Q: The target is a Fis family transcriptional regulator from Burkholderiaceae: MPKAIRDALSLEYHLQLEALRAGAGSLTALRILLRVAMAAAMLRELGYGGQHLHASDEYERIAGDAYESGEEGRYGFDRAAFCAFAALVTDHDAQLETAPVRVIDIVARQLERPGTAQ

The starting design is a 68-residue minibinder: MSAIEEEVRELLPDPEAEELKKKVLRLIKSASPEELIEILKKVMRVVLGPKGMSEEEIERKAISTVRA

Where do they meet?

A: Mostly along one target helix. From the binder's second helix, Leu20, Lys23 and Leu27 cover the target between Asp7 and Glu18. From its third, Val46 and Pro50 reach target Leu15, Ala19 and Ala24, while a binder loop brings Asp14 and Glu16 to target Arg21. These structures, like every gain or loss in binding, are computational estimates rather than measurements. Each variant is compared with its parent, the best design so far.

Q: K23G removes the binder lysine that hydrogen-bonds to target Ser10 and rests against His14. Is predicted binding diminished?

A: Yes, greatly, and no reliable bound arrangement emerges. Glycine has no side chain to replace those contacts, and its flexibility may also loosen the second helix.

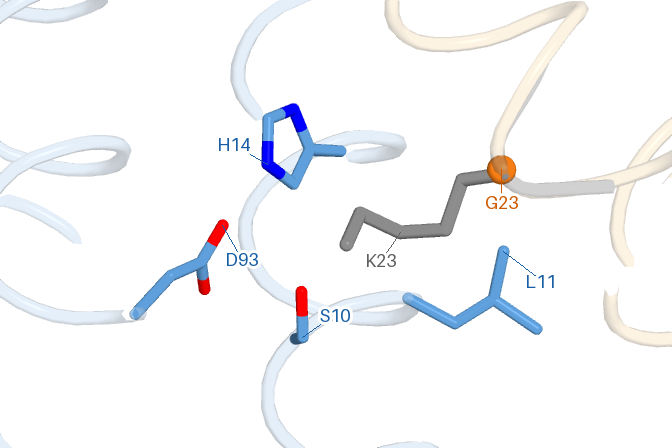
K23G is overlaid on the parent's pose, with the old side chain gray, the new residue orange, and target Ser10, Leu11, His14 and Asp93 blue. Only one of the repeated predictions is pictured each time, with dashes for its possible hydrogen bonds; the text follows the consensus of the predictions, so the two can differ.

Q: D14W+K23Y replaces that lysine along with binder Asp14, which forms a salt bridge with target Arg21 close to Glu18. Is this variant modelled as tighter or looser?

A: Far looser, with its placement uncertain. Two bulky aromatics may suit these polar contacts poorly, though their effects cannot be separated.

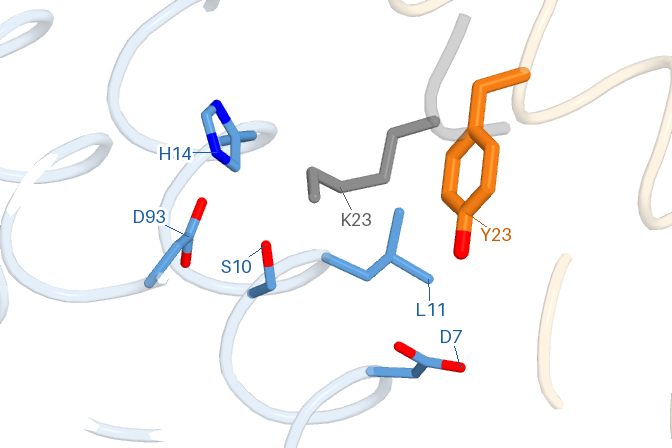
K23Y is shown with target Asp7, Ser10, Leu11, His14 and Asp93.

Q: In L27A+S30N, binder Leu27 lies against target Asp7 and Leu11, while binder Ser30 has no lasting contact. Does the pair strengthen the predicted hold?

A: No, it gets much weaker, and the new contacts are unresolved. Alanine is probably too short to cover target Leu11, although asparagine, a poor helix former, could contribute.

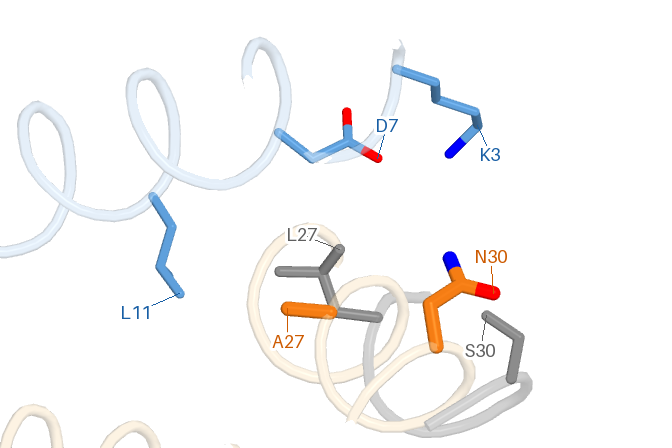
L27A+S30N appears beside target Lys3, Asp7 and Leu11.

Q: L27Y alone puts a ring in place of the leucine touching target Asp7 and Leu11. Is computed binding diminished?

A: Yes, diminished. The binder has no dependable placement, but a rigid ring with a polar tip may fit this patch less well than an aliphatic chain.

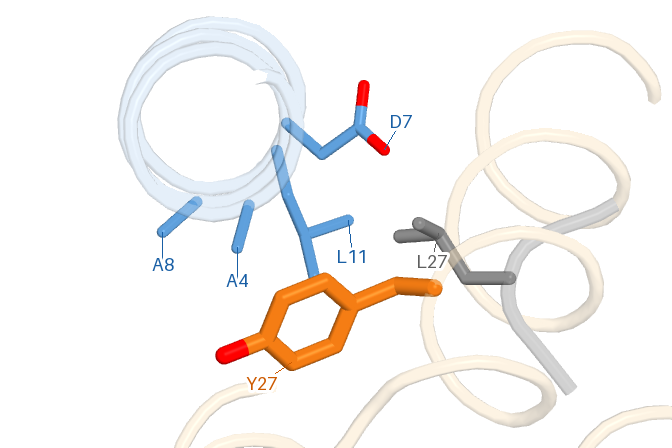
L27Y is drawn with target Ala4, Asp7, Ala8 and Leu11.

Q: L20K+V46M changes binder Leu20, nestled among target His14, Leu15 and Glu18, and binder Val46, which meets target Leu15 and Ala19. Is the prediction tighter or looser?

A: Much looser, without a convincing complex. Burying a charge beside target Leu15 is a likely cost, though the longer methionine might also crowd the site.

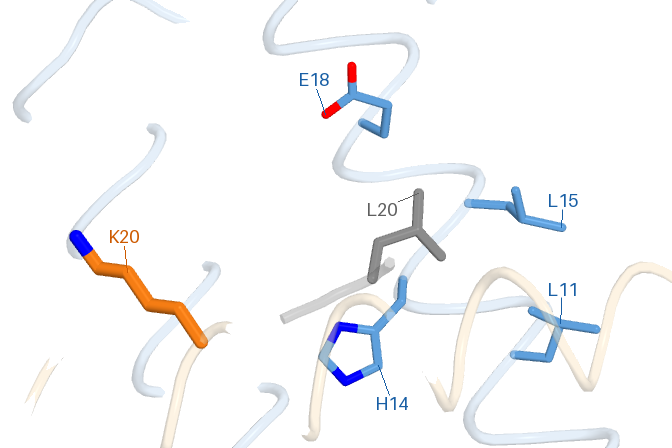
L20K is superimposed on the parent's pose near target Leu11, His14, Leu15 and Glu18.

Q: K23Q swaps the lysine at target Ser10 and His14 for a neutral amide. Is that expected to strengthen binding?

A: No, it is expected to weaken it sharply, leaving the docking uncertain. Glutamine can still form hydrogen bonds, which suggests that lysine's charge or reach matters. The acidic target residues Asp7 and Asp93 lie nearby.

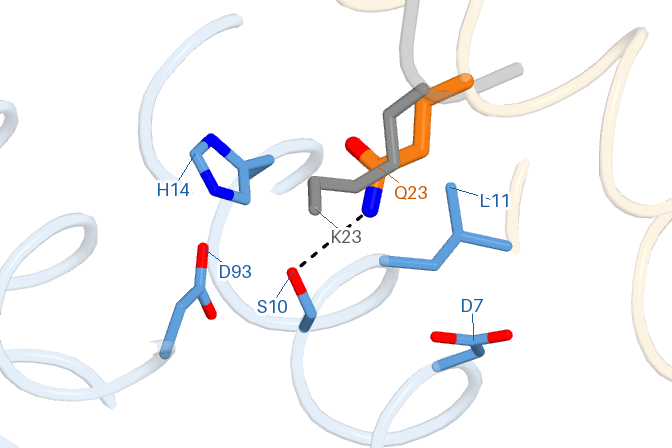
K23Q is shown among target Asp7, Ser10, Leu11, His14 and Asp93.

Q: D14Q+L27K alters the binder aspartate paired with target Arg21 and the leucine over target Asp7 and Leu11. Does modelled binding diminish?

A: Yes, severely, and no contacts can be trusted. Lysine might seem a good partner for target Asp7, but it probably makes a poor cover for Leu11. The glutamine's share is unknown.

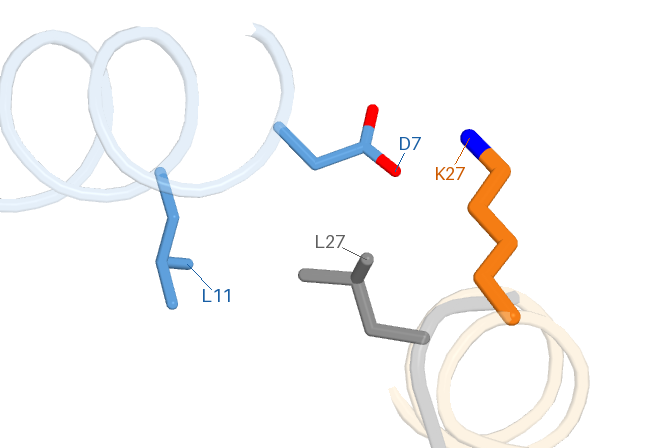
L27K is laid over the parent's pose beside target Asp7 and Leu11.

Q: V43W+V46Y enlarges two binder valines. Val43 only grazes target Leu15, and Val46 sits against Leu15 and Ala19. Is the variant predicted to be tighter or looser?

A: Far looser, with no well-defined pose. Two large rings may hold the third helix too far from the target.

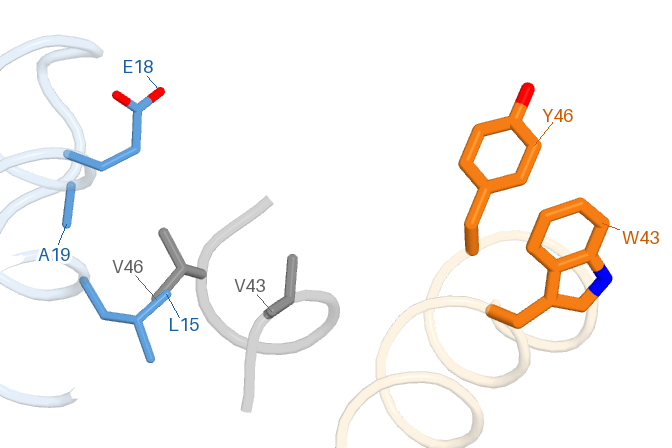
V43W+V46Y is overlaid on the parent's pose with target Leu15, Glu18 and Ala19.

Q: D14N+A17S changes the binder loop, where Asp14 pairs with target Arg21 and Ala17 brushes target Glu18. Does it strengthen the computed hold?

A: Yes, greatly, and this variant becomes the parent. Binder Asn14 gives up the salt bridge but still leans on target Arg21, while binder Ser17 hydrogen-bonds to both Glu18 and Arg21. The gain may come from those bonds, from removing a negative charge beside Glu18, or from both, since neither change appears alone.

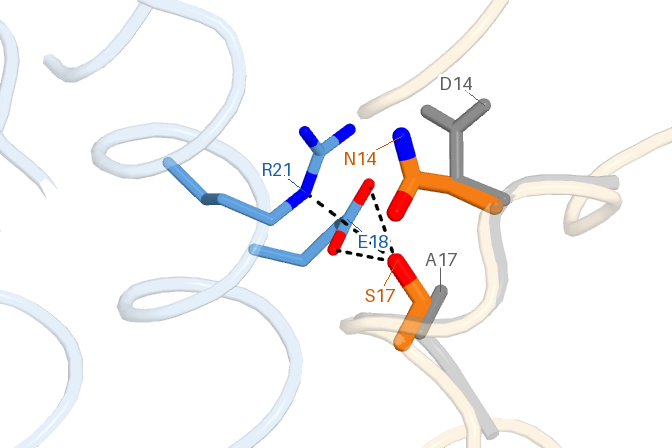
D14N+A17S is shown with target Glu18 and Arg21.

Q: In this parent, binder Glu16 forms a salt bridge with target Arg79, and binder Ile58, in the fourth helix, has no regular target contact. Is predicted binding diminished by E16K+I58L?

A: Yes, heavily. The complex is poorly defined, but placing a positive charge near Arg79 seems a likelier cause than the conservative leucine substitution.

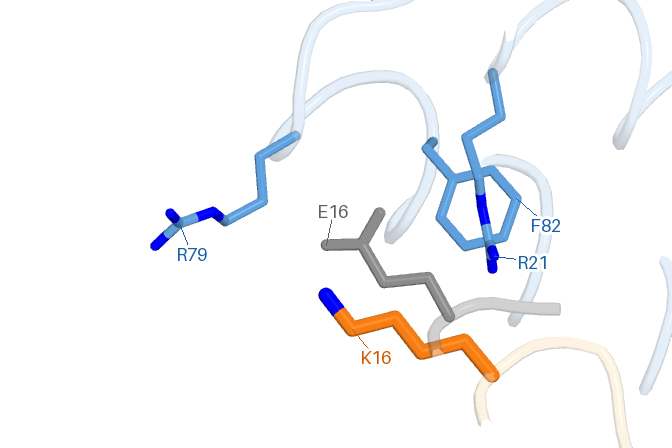
E16K appears with target Arg21, Arg79 and Phe82.

Q: E16W+I39V replaces the same partner of target Arg79 and trims binder Ile39, which skims target Leu11 from the third helix. Tighter or looser in the model?

A: Much looser, with no credible docking. Tryptophan cannot form the salt bridge, which may explain the loss, though the smaller valine could also disturb packing.

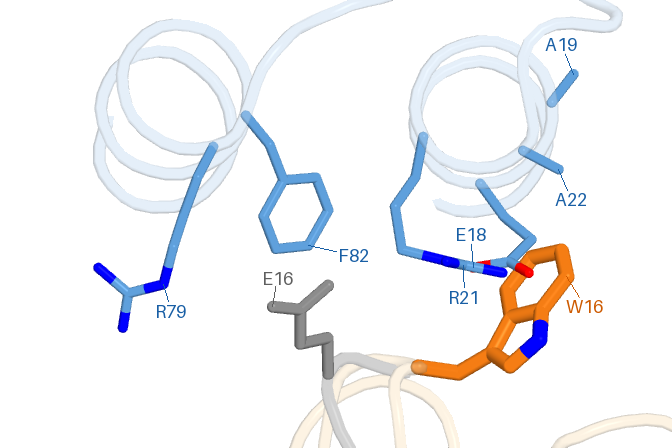
E16W is superimposed on the parent's pose amid target Glu18, Arg21, Arg79 and Phe82.

Q: L20K+L27Y replaces the binder leucine at target His14, Leu15 and Glu18, and the one at Asp7 and Leu11. Is a stronger hold predicted?

A: No, a far weaker one, and the binder cannot be placed with confidence. The improved loop apparently cannot make up for disrupting both nonpolar contacts.

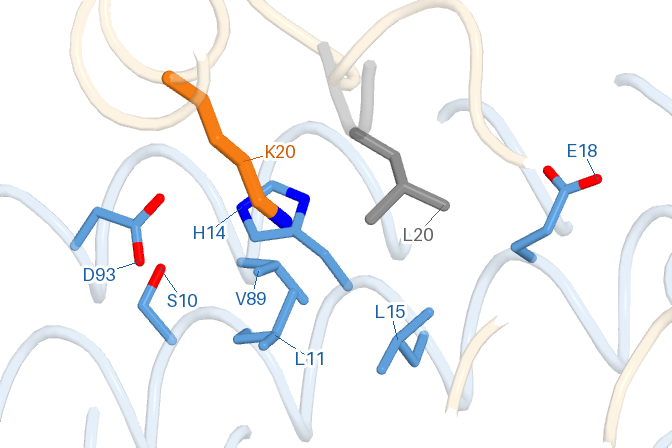
L20K is laid over the parent's pose near target Leu11, His14, Leu15 and Glu18.

Q: K23R keeps the positive charge on the residue touching target Ser10 and His14. Is computed binding diminished?

A: Yes, diminished. Binder Arg23 hydrogen-bonds to target Ser10 and His14, rests against His14 and forms a salt bridge with Asp93. These favorable-looking contacts do not explain the loss.

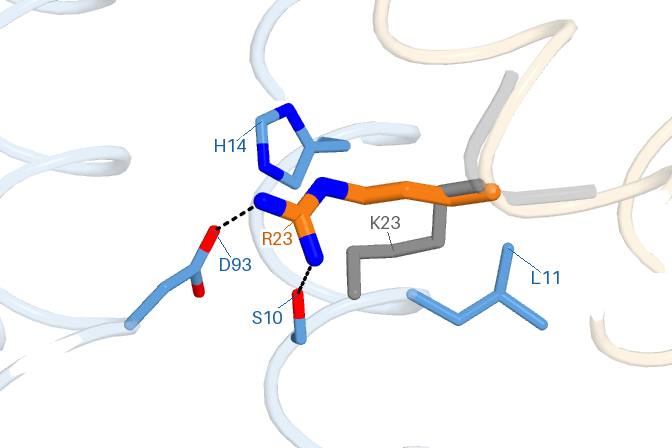
K23R is drawn with target Ser10, Leu11, His14 and Asp93.

Q: E7F+E16K changes binder Glu7, in the first helix with no consistent target contact, and Glu16, which pairs with target Arg79. Is the expected binding tighter or looser?

A: Far looser, with an unreliable pose. Every variant that replaces Glu16 fares badly, which points to its salt bridge, although each carries a second change.

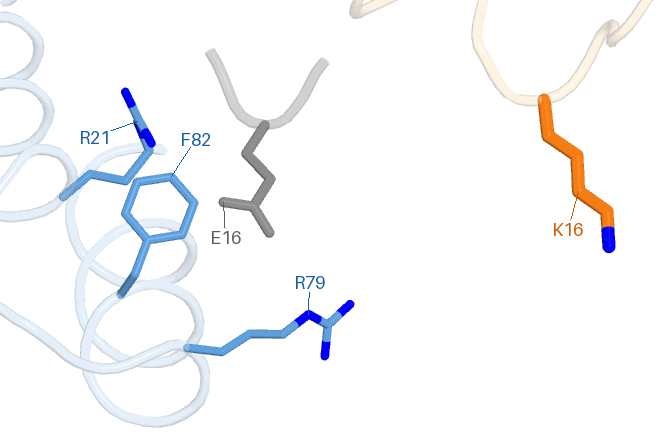
E16K is overlaid on the parent's pose beside target Arg21, Arg79 and Phe82.

Q: L27M puts an unbranched side chain where leucine meets target Asp7 and Leu11. Does it strengthen predicted binding?

A: Yes, and it is carried into the new parent. Met27 touches the same target residues. Nearby, binder Lys23 now lies against target Asp7 and forms a salt bridge with it, losing its hydrogen bond to Ser10 and its contact with His14. Flexible, nonpolar methionine may fit over Leu11 better while letting the lysine shift.

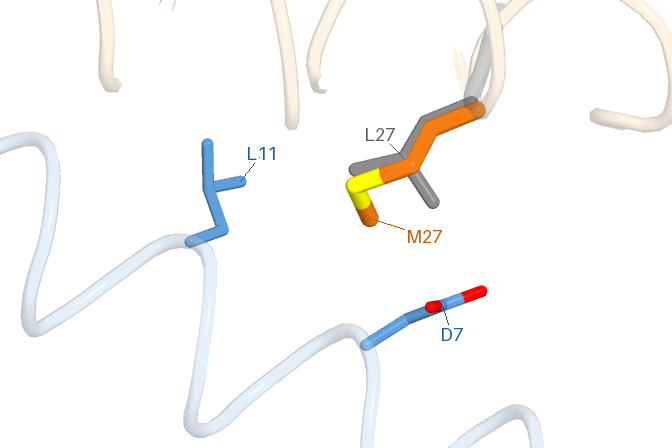
L27M is shown against target Asp7 and Leu11.

Q: K23N+M27K replaces that lysine, at target Asp7 and Ser10, and the methionine at Asp7 and Leu11. Is modelled binding diminished?

A: Yes, drastically, and no clear bound geometry remains. Moving the positive charge one helical turn probably sacrifices both a well-placed salt bridge and a nonpolar contact.

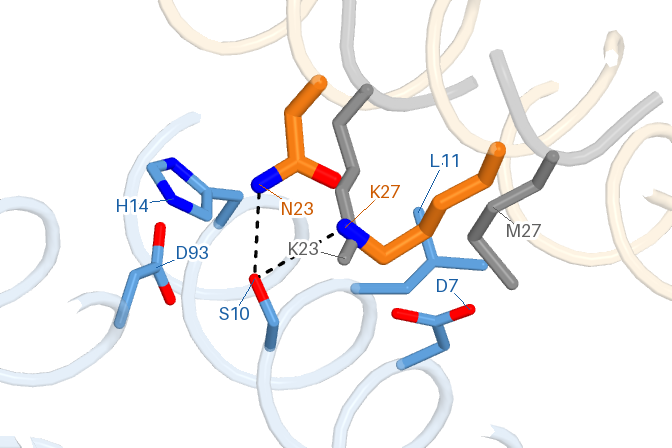
K23N+M27K appears among target Asp7, Ser10, Leu11, His14 and Asp93.

Q: E19I+L36K changes binder Glu19, which grazes target His14 from the second helix, and Leu36, in the third helix without a persistent target contact. Is the prediction tighter or looser?

A: Tighter, so both changes are kept. Binder Ile19 only brushes target His14 and Thr90, and Lys36 has no steady partner on the target. Binder Lys23 regains its hydrogen bond to target Ser10 and stops packing against Asp7, though their salt bridge remains. These small shifts do not clearly explain the gain or show which change is responsible.

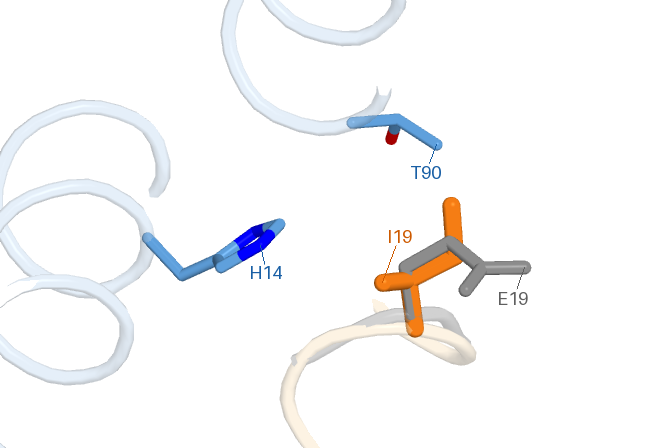
E19I is drawn beside target His14 and Thr90.

Q: Which design ranks highest overall?

A: The one carrying D14N+A17S+E19I+L27M+L36K, which has a confidently modelled interface and is predicted to bind far better than the start: MSAIEEEVRELLPNPESEILKKKVLRMIKSASPEEKIEILKKVMRVVLGPKGMSEEEIERKAISTVRA

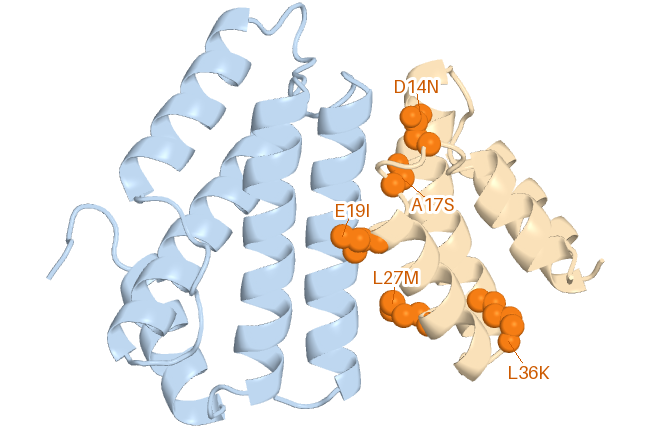
The final complex shows the target in pale blue and the binder in pale orange, with side chains that differ from the start as orange spheres.

Q: What does this target want from a binder?

A: The predictions favor a nonpolar center with carefully matched polar edges. Binder Leu20 and Val46 cover the area around target Leu15, and position 27 covers target Leu11, where methionine beats leucine and leucine beats tyrosine. Binder Pro50 adds contact with target Ala24 and a backbone hydrogen bond to Arg74.

At binder position 23, they favor lysine facing target Asp7 and Ser10; glycine, glutamine and even arginine fall short. In the binder loop, they favor neutral Asn14 together with Ser17 beside target Glu18 and Arg21, and an acidic Glu16 facing target Arg79.

The things to avoid, judging from paired changes, are lysine at binder positions 20 or 27, alanine at 27, large rings at 43 and 46 together, and loss of the negative charge at 16.